Target, the chemotaxis protein CheW from a Chloroflexota bacterium: MSMQGEEFTEAELLALELEKRNSERAGENSPEPDVTLLTFYLGDEWFGILLEQIKVVARMLEVTQVPGASNYILGVVNYRSAIYPLIDLHKMFELIPSLPTRASRIVIINHEHHPFGILVDSTTEVKHVRQSELNKQVDSSSGISNYINAEISLDSKMLGVLNIEAILRMIAGADQS

Starting design, a 63-residue minibinder: MFTEKIKKNDKKADKSIKILFKIIYGEIAKSKLSSSEKEEKLKNLEETFIKVLEKAKKEEEEQ

The predicted pose of the binder on its target:
């Protein structure tokens, strides 16, 4: 057994979903479907990704720099023989630059044509919200609003739900027509 | 040539990586750099592409 095996497999992500179900049972009467977010920080900014959009969460991997790549592309990583571009969201969102640490995680996004990895700074937590909260309007007062679908108030903090398609459009130009 | 090396490495992981490397290749080719500067940058890009693919292939064989 690995002494430091902290990769989040599909089975571990399912276990997090089961924890969500148990928490919802604790006396809440809610007819709306719930959704599960994997949450994380970039500096002091709090974000979430729909769990259904995530293929795997991995520990920091060796990054191979790619000459000529845009500044928000940290390079490429190899996860179980599949190669993914790794995106530096600090640079893409124009936040204070940050270097990877041992607490950093790589979130690999499940996408039919253009899977990619996102580097996140700190503790990955699971949060459960109602579907209706994802339909709320985004305040367009900041540049980060171009990369989020929704803003949700949780635990007296604001959480931005990432717009994966907007991030992908920056990386690959996936919809040029 | 770089284009030929892309064609020779047509694996599933290649979709994301091929697209990334093709975009960078196009940006270098369309740039206002001198021909020798373009050639050097394209050579470095090709070497990186090959290194990445060889490393992934080696790790797959060890799995």
């Amino acid at each position: 057994m690995s002494m430091q095996g902290e990769e989040f497999t599909e089975a571990e992500l399912l276990a997090l979903e089961l924890e969500k179900r148990n928490s919802e049972r604790a006396g809440e009467n809610s007819p709306e479907p719930d959704v599960t977010l994997l949450t994380f920080y970039l500096g002091d900014e709090w974000f979430g990704i729909l769990l259904e959009q995530i293929k795997v969460v991995a520990r920091m991997l060796e990054v191979t720099q790619v000459p000529g790549a845009s500044n928000y592309i940290l390079g490429v990583v190899n996860y179980r023989s599949a190669i993914y571009p790794l995106i530096d969201l600090h640079k893409m969102f124009e936040l204070i630059p940050s270097l990877p640490t041992r607490a950093s995680r790589i979130v690999i996004i499940n996408h039919e044509h253009h899977p990619f990895g996102i580097l996140v700074d700190s503790t990955t937590e699971v949060k459960h919200v109602r579907q209706s909260e994802l339909n709320k309007q985004v305040d367009s007062s900041s540049g980060i609003s171009n990369y989020i679908n929704a803003e949700i108030s949780l635990d007296s903090k604001m959480l931005g739900v990432l717009n994966i398609e907007a991030i992908l459009r920056m990386i690959a130009g996936a919809d040029q027509s | 040539m770089f284009t030929e090396k892309i064609k020779k490495n047509d694996k599933k992981a290649d979709k994301s990586i091929k697209i990334l490397f093709k975009i960078i290749y196009g940006e270098i080719a369309k740039s206002k750099l001198s021909s020798s500067e373009k050639e050097e940058k394209l050579k470095n890009l090709e070497e990186t592409f090959i290194k990445v693919l060889e490393k992934a292939k080696k790790e797959e064989e060890e799995q």

The binder's second and third helices face a largely nonpolar site on the target: the strand residues Val76 and Ala82 to Tyr84, loops around Pro67 and Pro115, and helical Ala172. Target Glu62 and Asn78 offer polar partners. All structures and binding effects here are computed, and none are measured. Each step edits the baseline, the best binder so far.

What do Ile24Phe, Thr48Tyr and Glu59Leu do together? In the second helix, Ile24 rests on target Gly68 and Ala69. In the third, Thr48 meets target Pro67 and Glu59 hydrogen-bonds to target Asn78.

Prediction: The trio is predicted to destabilize the complex and is dropped. The variant cannot be placed reliably, so crowding by the rings and loss of the hydrogen bond are only possible causes.

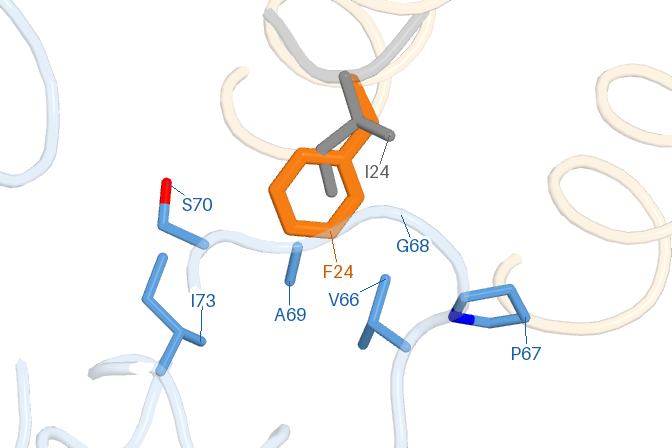
Ile24Phe, overlaid on the earlier pose near target Val66 to Ser70 and Ile73, with the old side chain gray, the new orange and the target blue. Only one of the repeated predictions is pictured each time, with dashes for its possible hydrogen bonds; some don't hold up in repeat predictions, and the text doesn't count them.

How does Glu27Asn fare? Glu27, in the second helix, only grazes target Gly68.

Prediction: Predicted affinity holds level, and the baseline stays. The pose is uncertain, but so marginal a contact probably offers little to lose.

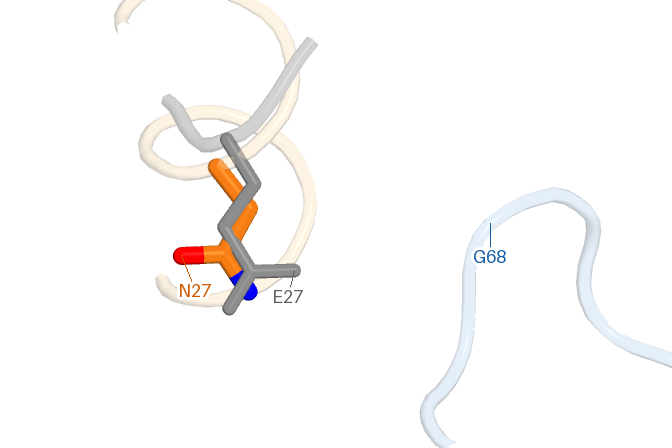
Glu27Asn beside target Gly68.

What follows from Ala13Ser? Ala13 sits in the loop before the second helix, against target Ala82.

Prediction: Expected binding is about the same, so Ala13 remains. No dependable pose shows where the added hydroxyl goes.

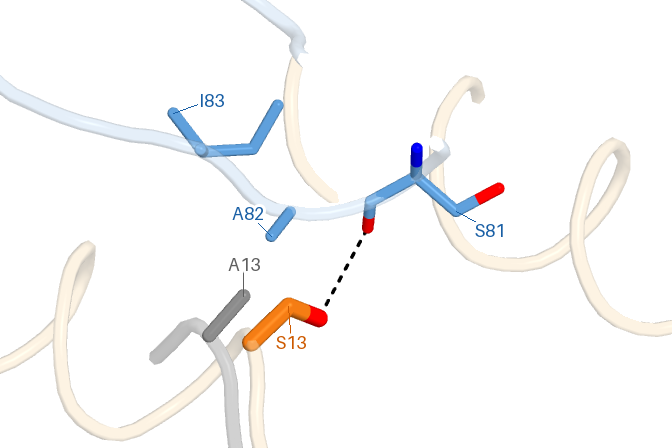
Ala13Ser near target Ser81, Ala82 and Ile83.

What about Ile19Leu, Ala56Ser and Glu59Gly? Ile19, in the second helix, touches target His114; Ala56, in the third, touches target Ile83; Glu59 bonds to target Asn78.

Prediction: The set leaves predicted binding much as it was and is not kept. With the pose unresolved, individual effects are unknown and could offset each other.

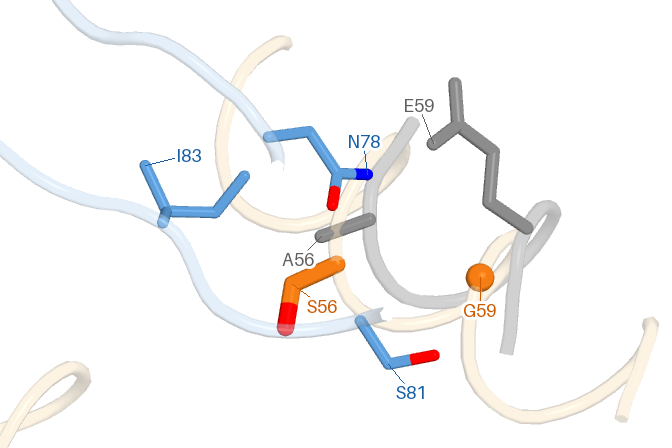
Ala56Ser and Glu59Gly near target Asn78, Ser81 and Ile83.

What does Ala13Gly do? It removes the methyl that meets target Ala82.

Prediction: Predicted affinity hardly moves, and the baseline stands. Gly13 skims target Ala82 to Tyr84 and Pro115, while binder Ser16 and Leu20 pick up target Pro85 and Ile73. The methyl seems dispensable.

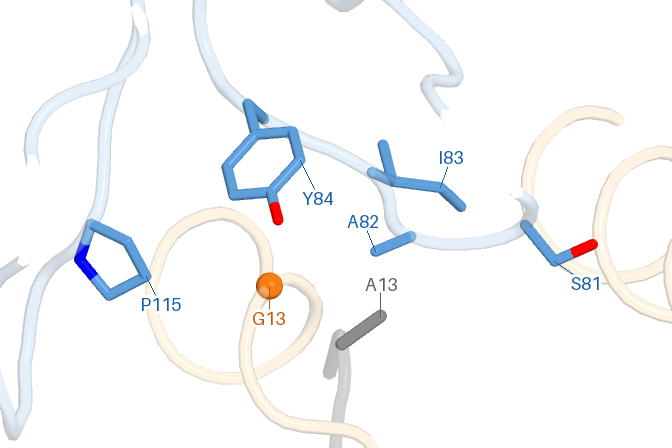
Ala13Gly with target Ser81 to Tyr84 and Pro115.

How does Ile23His compare? Ile23, in the second helix, leans on target Ala172.

Prediction: The edit is predicted to boost binding and enters the baseline. His23 holds no steady target contact. Binder Ser16 and Leu20 reach target Pro85 and Ile73, but they also do so with Gly13, without benefit, so the contacts leave the gain unexplained.

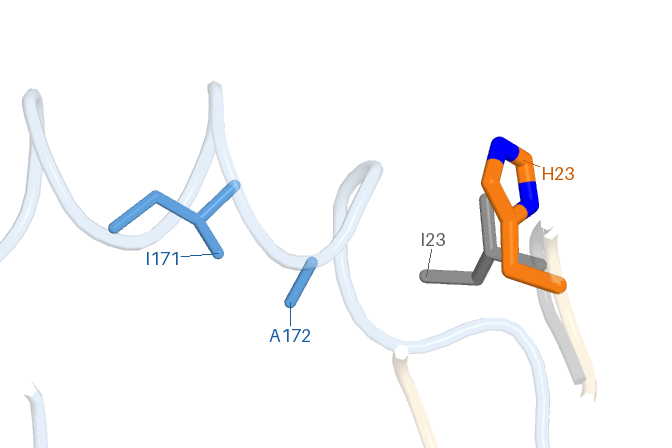
Ile23His beside target Ile171 and Ala172.

What comes of Lys12Phe? Lys12, at the end of the first helix, brushes target Ile83.

Prediction: This variant is expected to be a stronger binder and is carried forward. Phe12 and binder Ala56 now both lie against target Ser81. A rigid ring may cover this edge better than a flexible, charged lysine.

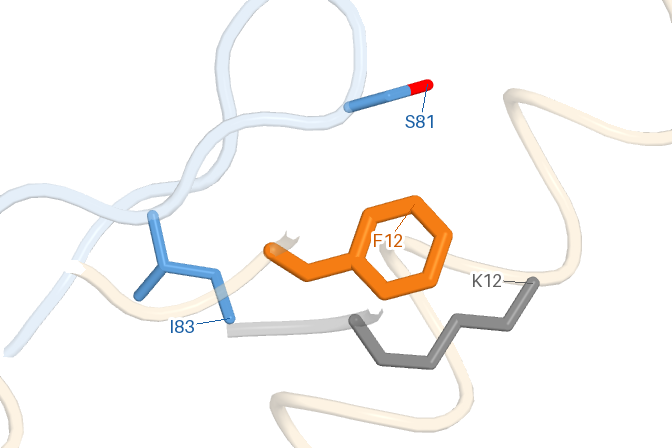
Lys12Phe near target Ser81 and Ile83.

What happens with Asp14Thr, Ile19Ser and Phe21Tyr? Asp14, in the loop, contacts target Pro115. Along the second helix, Ile19 grazes target His114 and Phe21 meets target Val66.

Prediction: Predicted affinity rises, and all three are kept. Thr14 hydrogen-bonds to the backbone of target Ile83 and touches Tyr84 and Pro115, while Ser19 meets target Asp175. Tyr21 has no steady target contact, and binder Phe49 replaces Thr48 against target Val66. The new hydrogen bond plausibly helps, though this step cannot apportion credit.

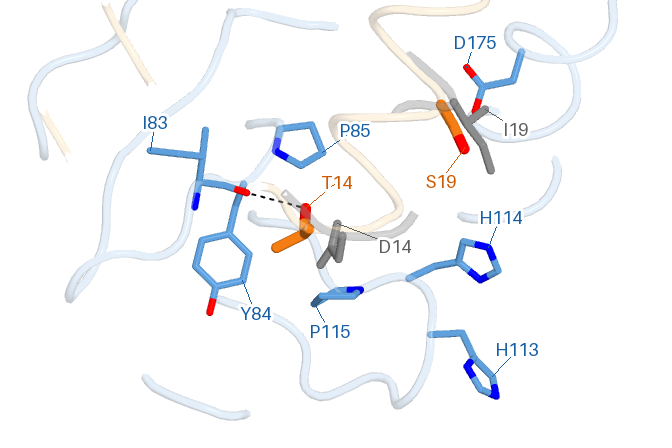
Asp14Thr and Ile19Ser among target Ile83 to Pro85, His113 to Pro115 and Asp175.

What is the effect of Leu53Gln? Leu53, in the third helix, has only a glancing contact with target Ile83.

Prediction: Predicted affinity falls sharply, so Leu53 stays. Gln53 grazes the same residue; binder His23 gains target Gly173 and Glu60 loses target Ser81. These shifts hardly explain the drop. Perhaps leucine supports the binder's own core, where an amide would be unwelcome.

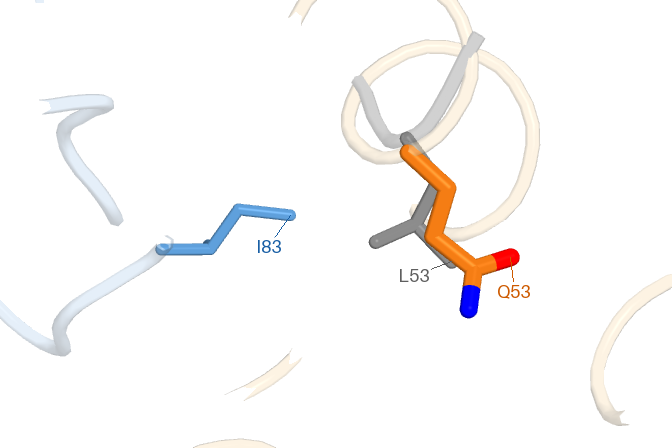
Leu53Gln beside target Ile83.

Where does Glu27Ala lead? In this baseline, Glu27 has no lasting target contact.

Prediction: Computed binding is essentially unchanged, and the edit is set aside. Ala27 also stays clear of the target, and binder Lys15 loses target His114 at no evident cost.

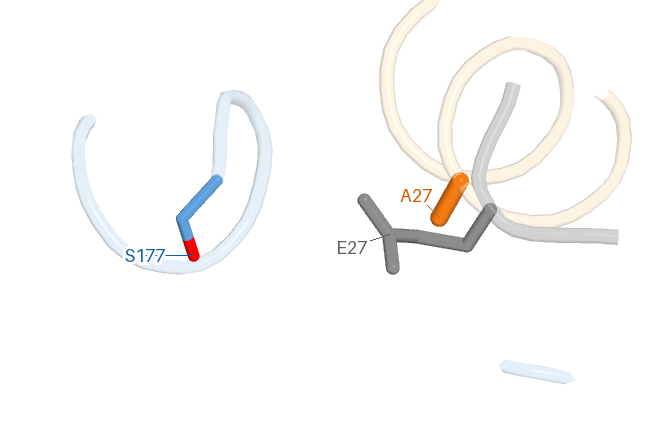
Glu27Ala near target Ser177.

How do Ala13Leu and Ser19Leu fare together? Ala13 now lacks a steady target contact, and Ser19 lies against target Asp175.

Prediction: The pair is predicted to stabilize the complex and joins the baseline. Leu19 reaches target Ala172, while Leu13 finds no steady partner; binder Ala56 and Glu60 lose target Ile83 and Ser81. Nonpolar packing on the target helix may help, but neither edit is tested alone.

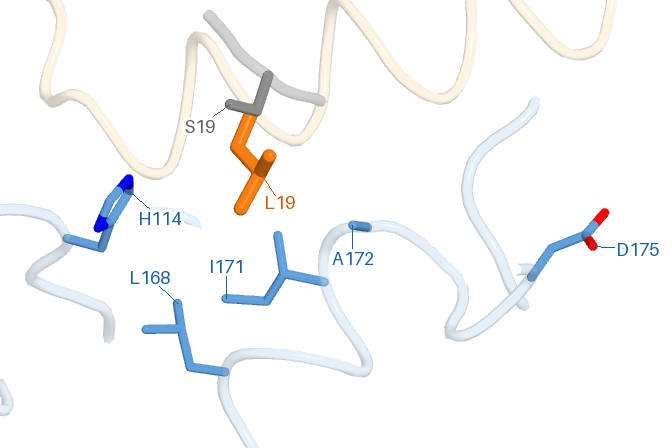
Ser19Leu with target His114, Leu168, Ile171, Ala172 and Asp175.

What does Asn44Ala bring? Asn44, in the third helix, lightly touches target Pro67.

Prediction: Expected affinity stays about level, and Asn44 is retained. Ala44 settles on the proline and binder Leu19 adds target His114, yet these extra contacts apparently contribute little.

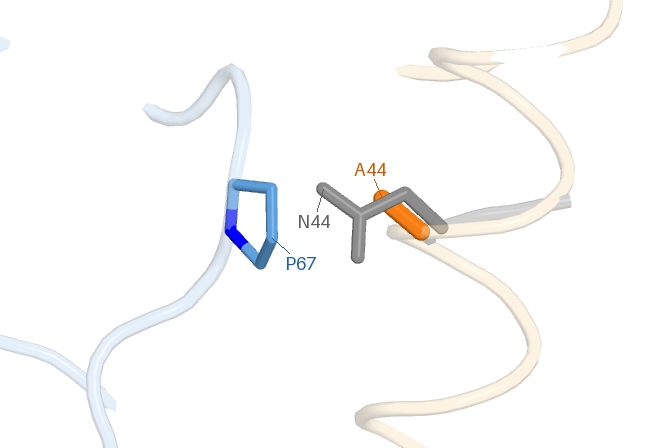
Asn44Ala beside target Pro67.

What does Tyr21Phe do? It removes the hydroxyl from a ring that has no steady target contact.

Prediction: The variant is expected to be a much weaker binder, so Tyr21 stays. Phe21 and binder Thr48 return to target Val66 as Phe49 leaves it. Binder Lys55 gains a hydrogen bond to target Thr64, and Ala56 regains target Ile83. Added contacts thus accompany a loss; the hydroxyl may act indirectly, favoring the arrangement that presents Phe49.

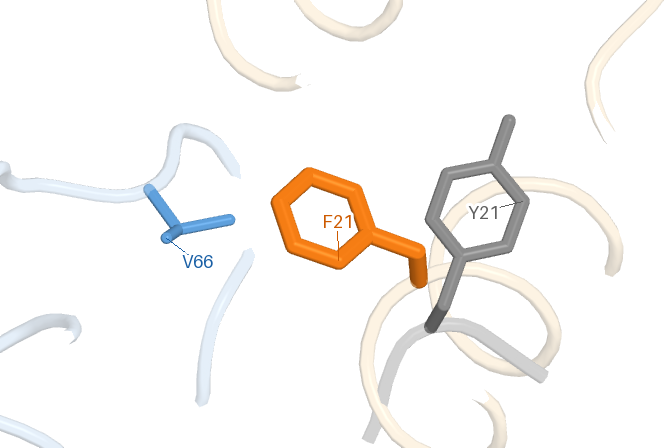
Tyr21Phe near target Val66.

What results from Ile24Tyr with Glu60Met? Ile24 covers target Gly68 and Ala69, while Glu60, in the third helix, skims target Ser81.

Prediction: Together they are predicted to diminish binding greatly and are discarded. Tyr24 keeps both contacts and hydrogen-bonds to target Ser70, backbone included, and Met60 rests on target Ser81. The contacts do not explain the loss, and either edit could be responsible.

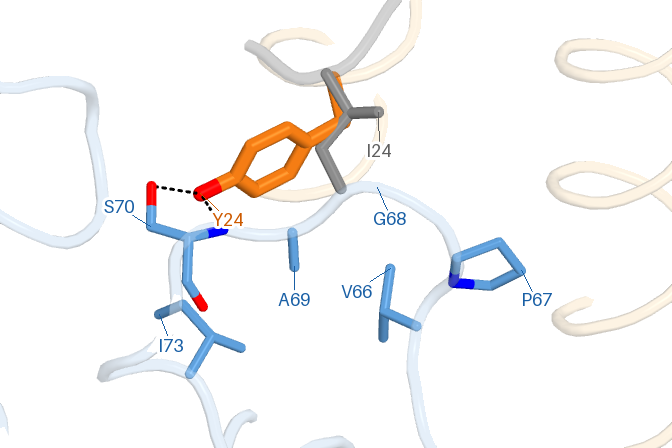
Ile24Tyr along target Val66 to Ser70 and Ile73.

How does Ile17Ala turn out? Ile17, early in the second helix, spans target Val76, Ile83, Tyr84 and Pro85.

Prediction: Predicted affinity rises, and Ala17 enters the baseline. It retains target Ile83 and Pro85. Binder Leu13 and Thr14 now pack against target Ile83, with Thr14 adding a hydrogen bond between the backbones, although binder Lys15 and Ser16 lose packing on target His113 and His114. The smaller side chain probably lets the loop approach the strand.

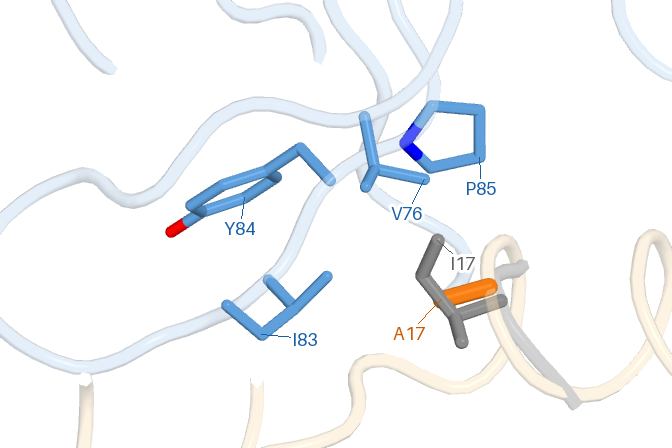
Ile17Ala facing target Val76, Ile83, Tyr84 and Pro85.

What does Glu27Asn do in this setting? Glu27 now brushes target Gln176.

Prediction: Modelled binding shows no real change, so the baseline holds. Asn27 has no steady partner, again suggesting a peripheral position.

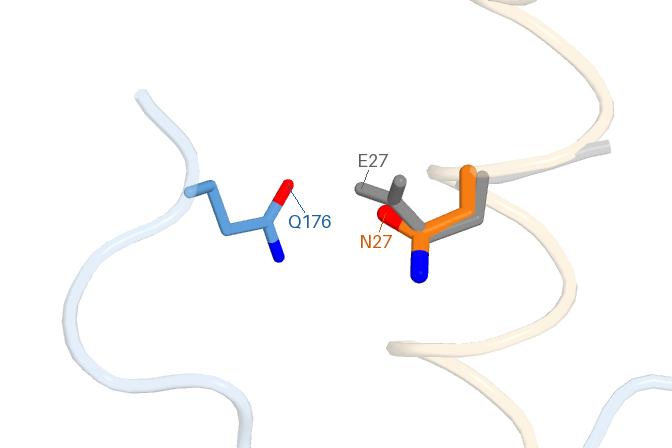
Glu27Asn near target Gln176.

What about Ile24Val? It shortens the side chain lying on target Gly68 and Ala69.

Prediction: Predicted affinity is comparable, and Ile24 remains. Val24 keeps both contacts, and binder Leu20 adds target Pro85. Either branched side chain appears sufficient for this loop.

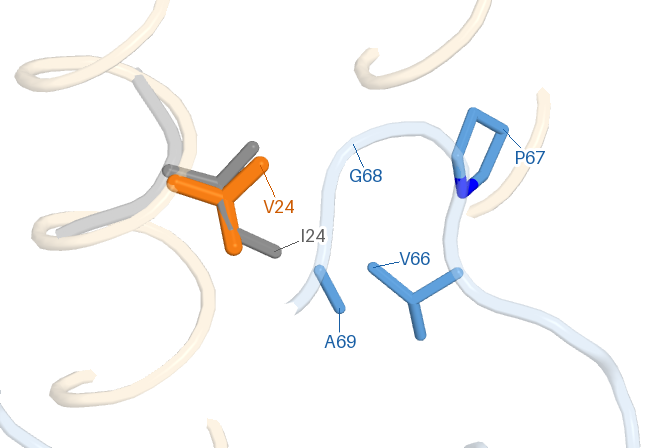
Ile24Val beside target Val66 to Ala69.

The best design overall carries Lys12Phe, Ala13Leu, Asp14Thr, Ile17Ala, Ile19Leu, Phe21Tyr and Ile23His. It has a confidently modelled interface and is expected to be a far stronger binder than the start.

Final design: MFTEKIKKNDKFLTKSAKLLYKHIYGEIAKSKLSSSEKEEKLKNLEETFIKVLEKAKKEEEEQ

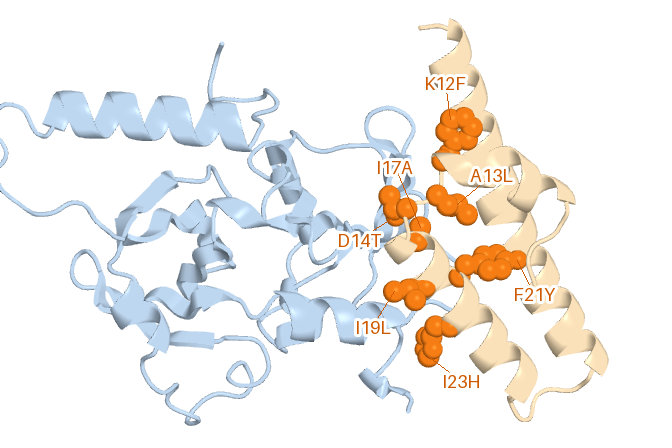
The final complex, with the target pale blue, the binder pale orange and side chains that differ from the start as orange spheres.

The predictions favor a binder that lies close along the target strand at Ile83. Binder Phe12 and Thr14 hydrogen-bond to its backbone, Leu13 packs beside it, and a small residue at 17 seems to make room. Next to this, binder Ser16 bonds to the backbone of target His114 and Pro115, and binder His23 to that of target Ala172.

Nonpolar binder residues cover much of the rest: Leu19 on target His114, Leu20 on target Ile73, isoleucine or valine at 24 on target Gly68 and Ala69, and Phe49 on target Val66. At the polar edge, binder Lys55 forms a salt bridge with target Glu62, and binder Glu59 bonds to target Asn78 and Ser81, though neither is tested alone. Binder positions 27 and 44 tolerate the edits tried.

The predictions also favor keeping binder Tyr21 and Leu53 despite their scant target contact, so avoid phenylalanine at 21 and glutamine at 53. Treat aromatics at 24 with caution, since both variants carrying one are predicted to bind more weakly, though each includes other edits.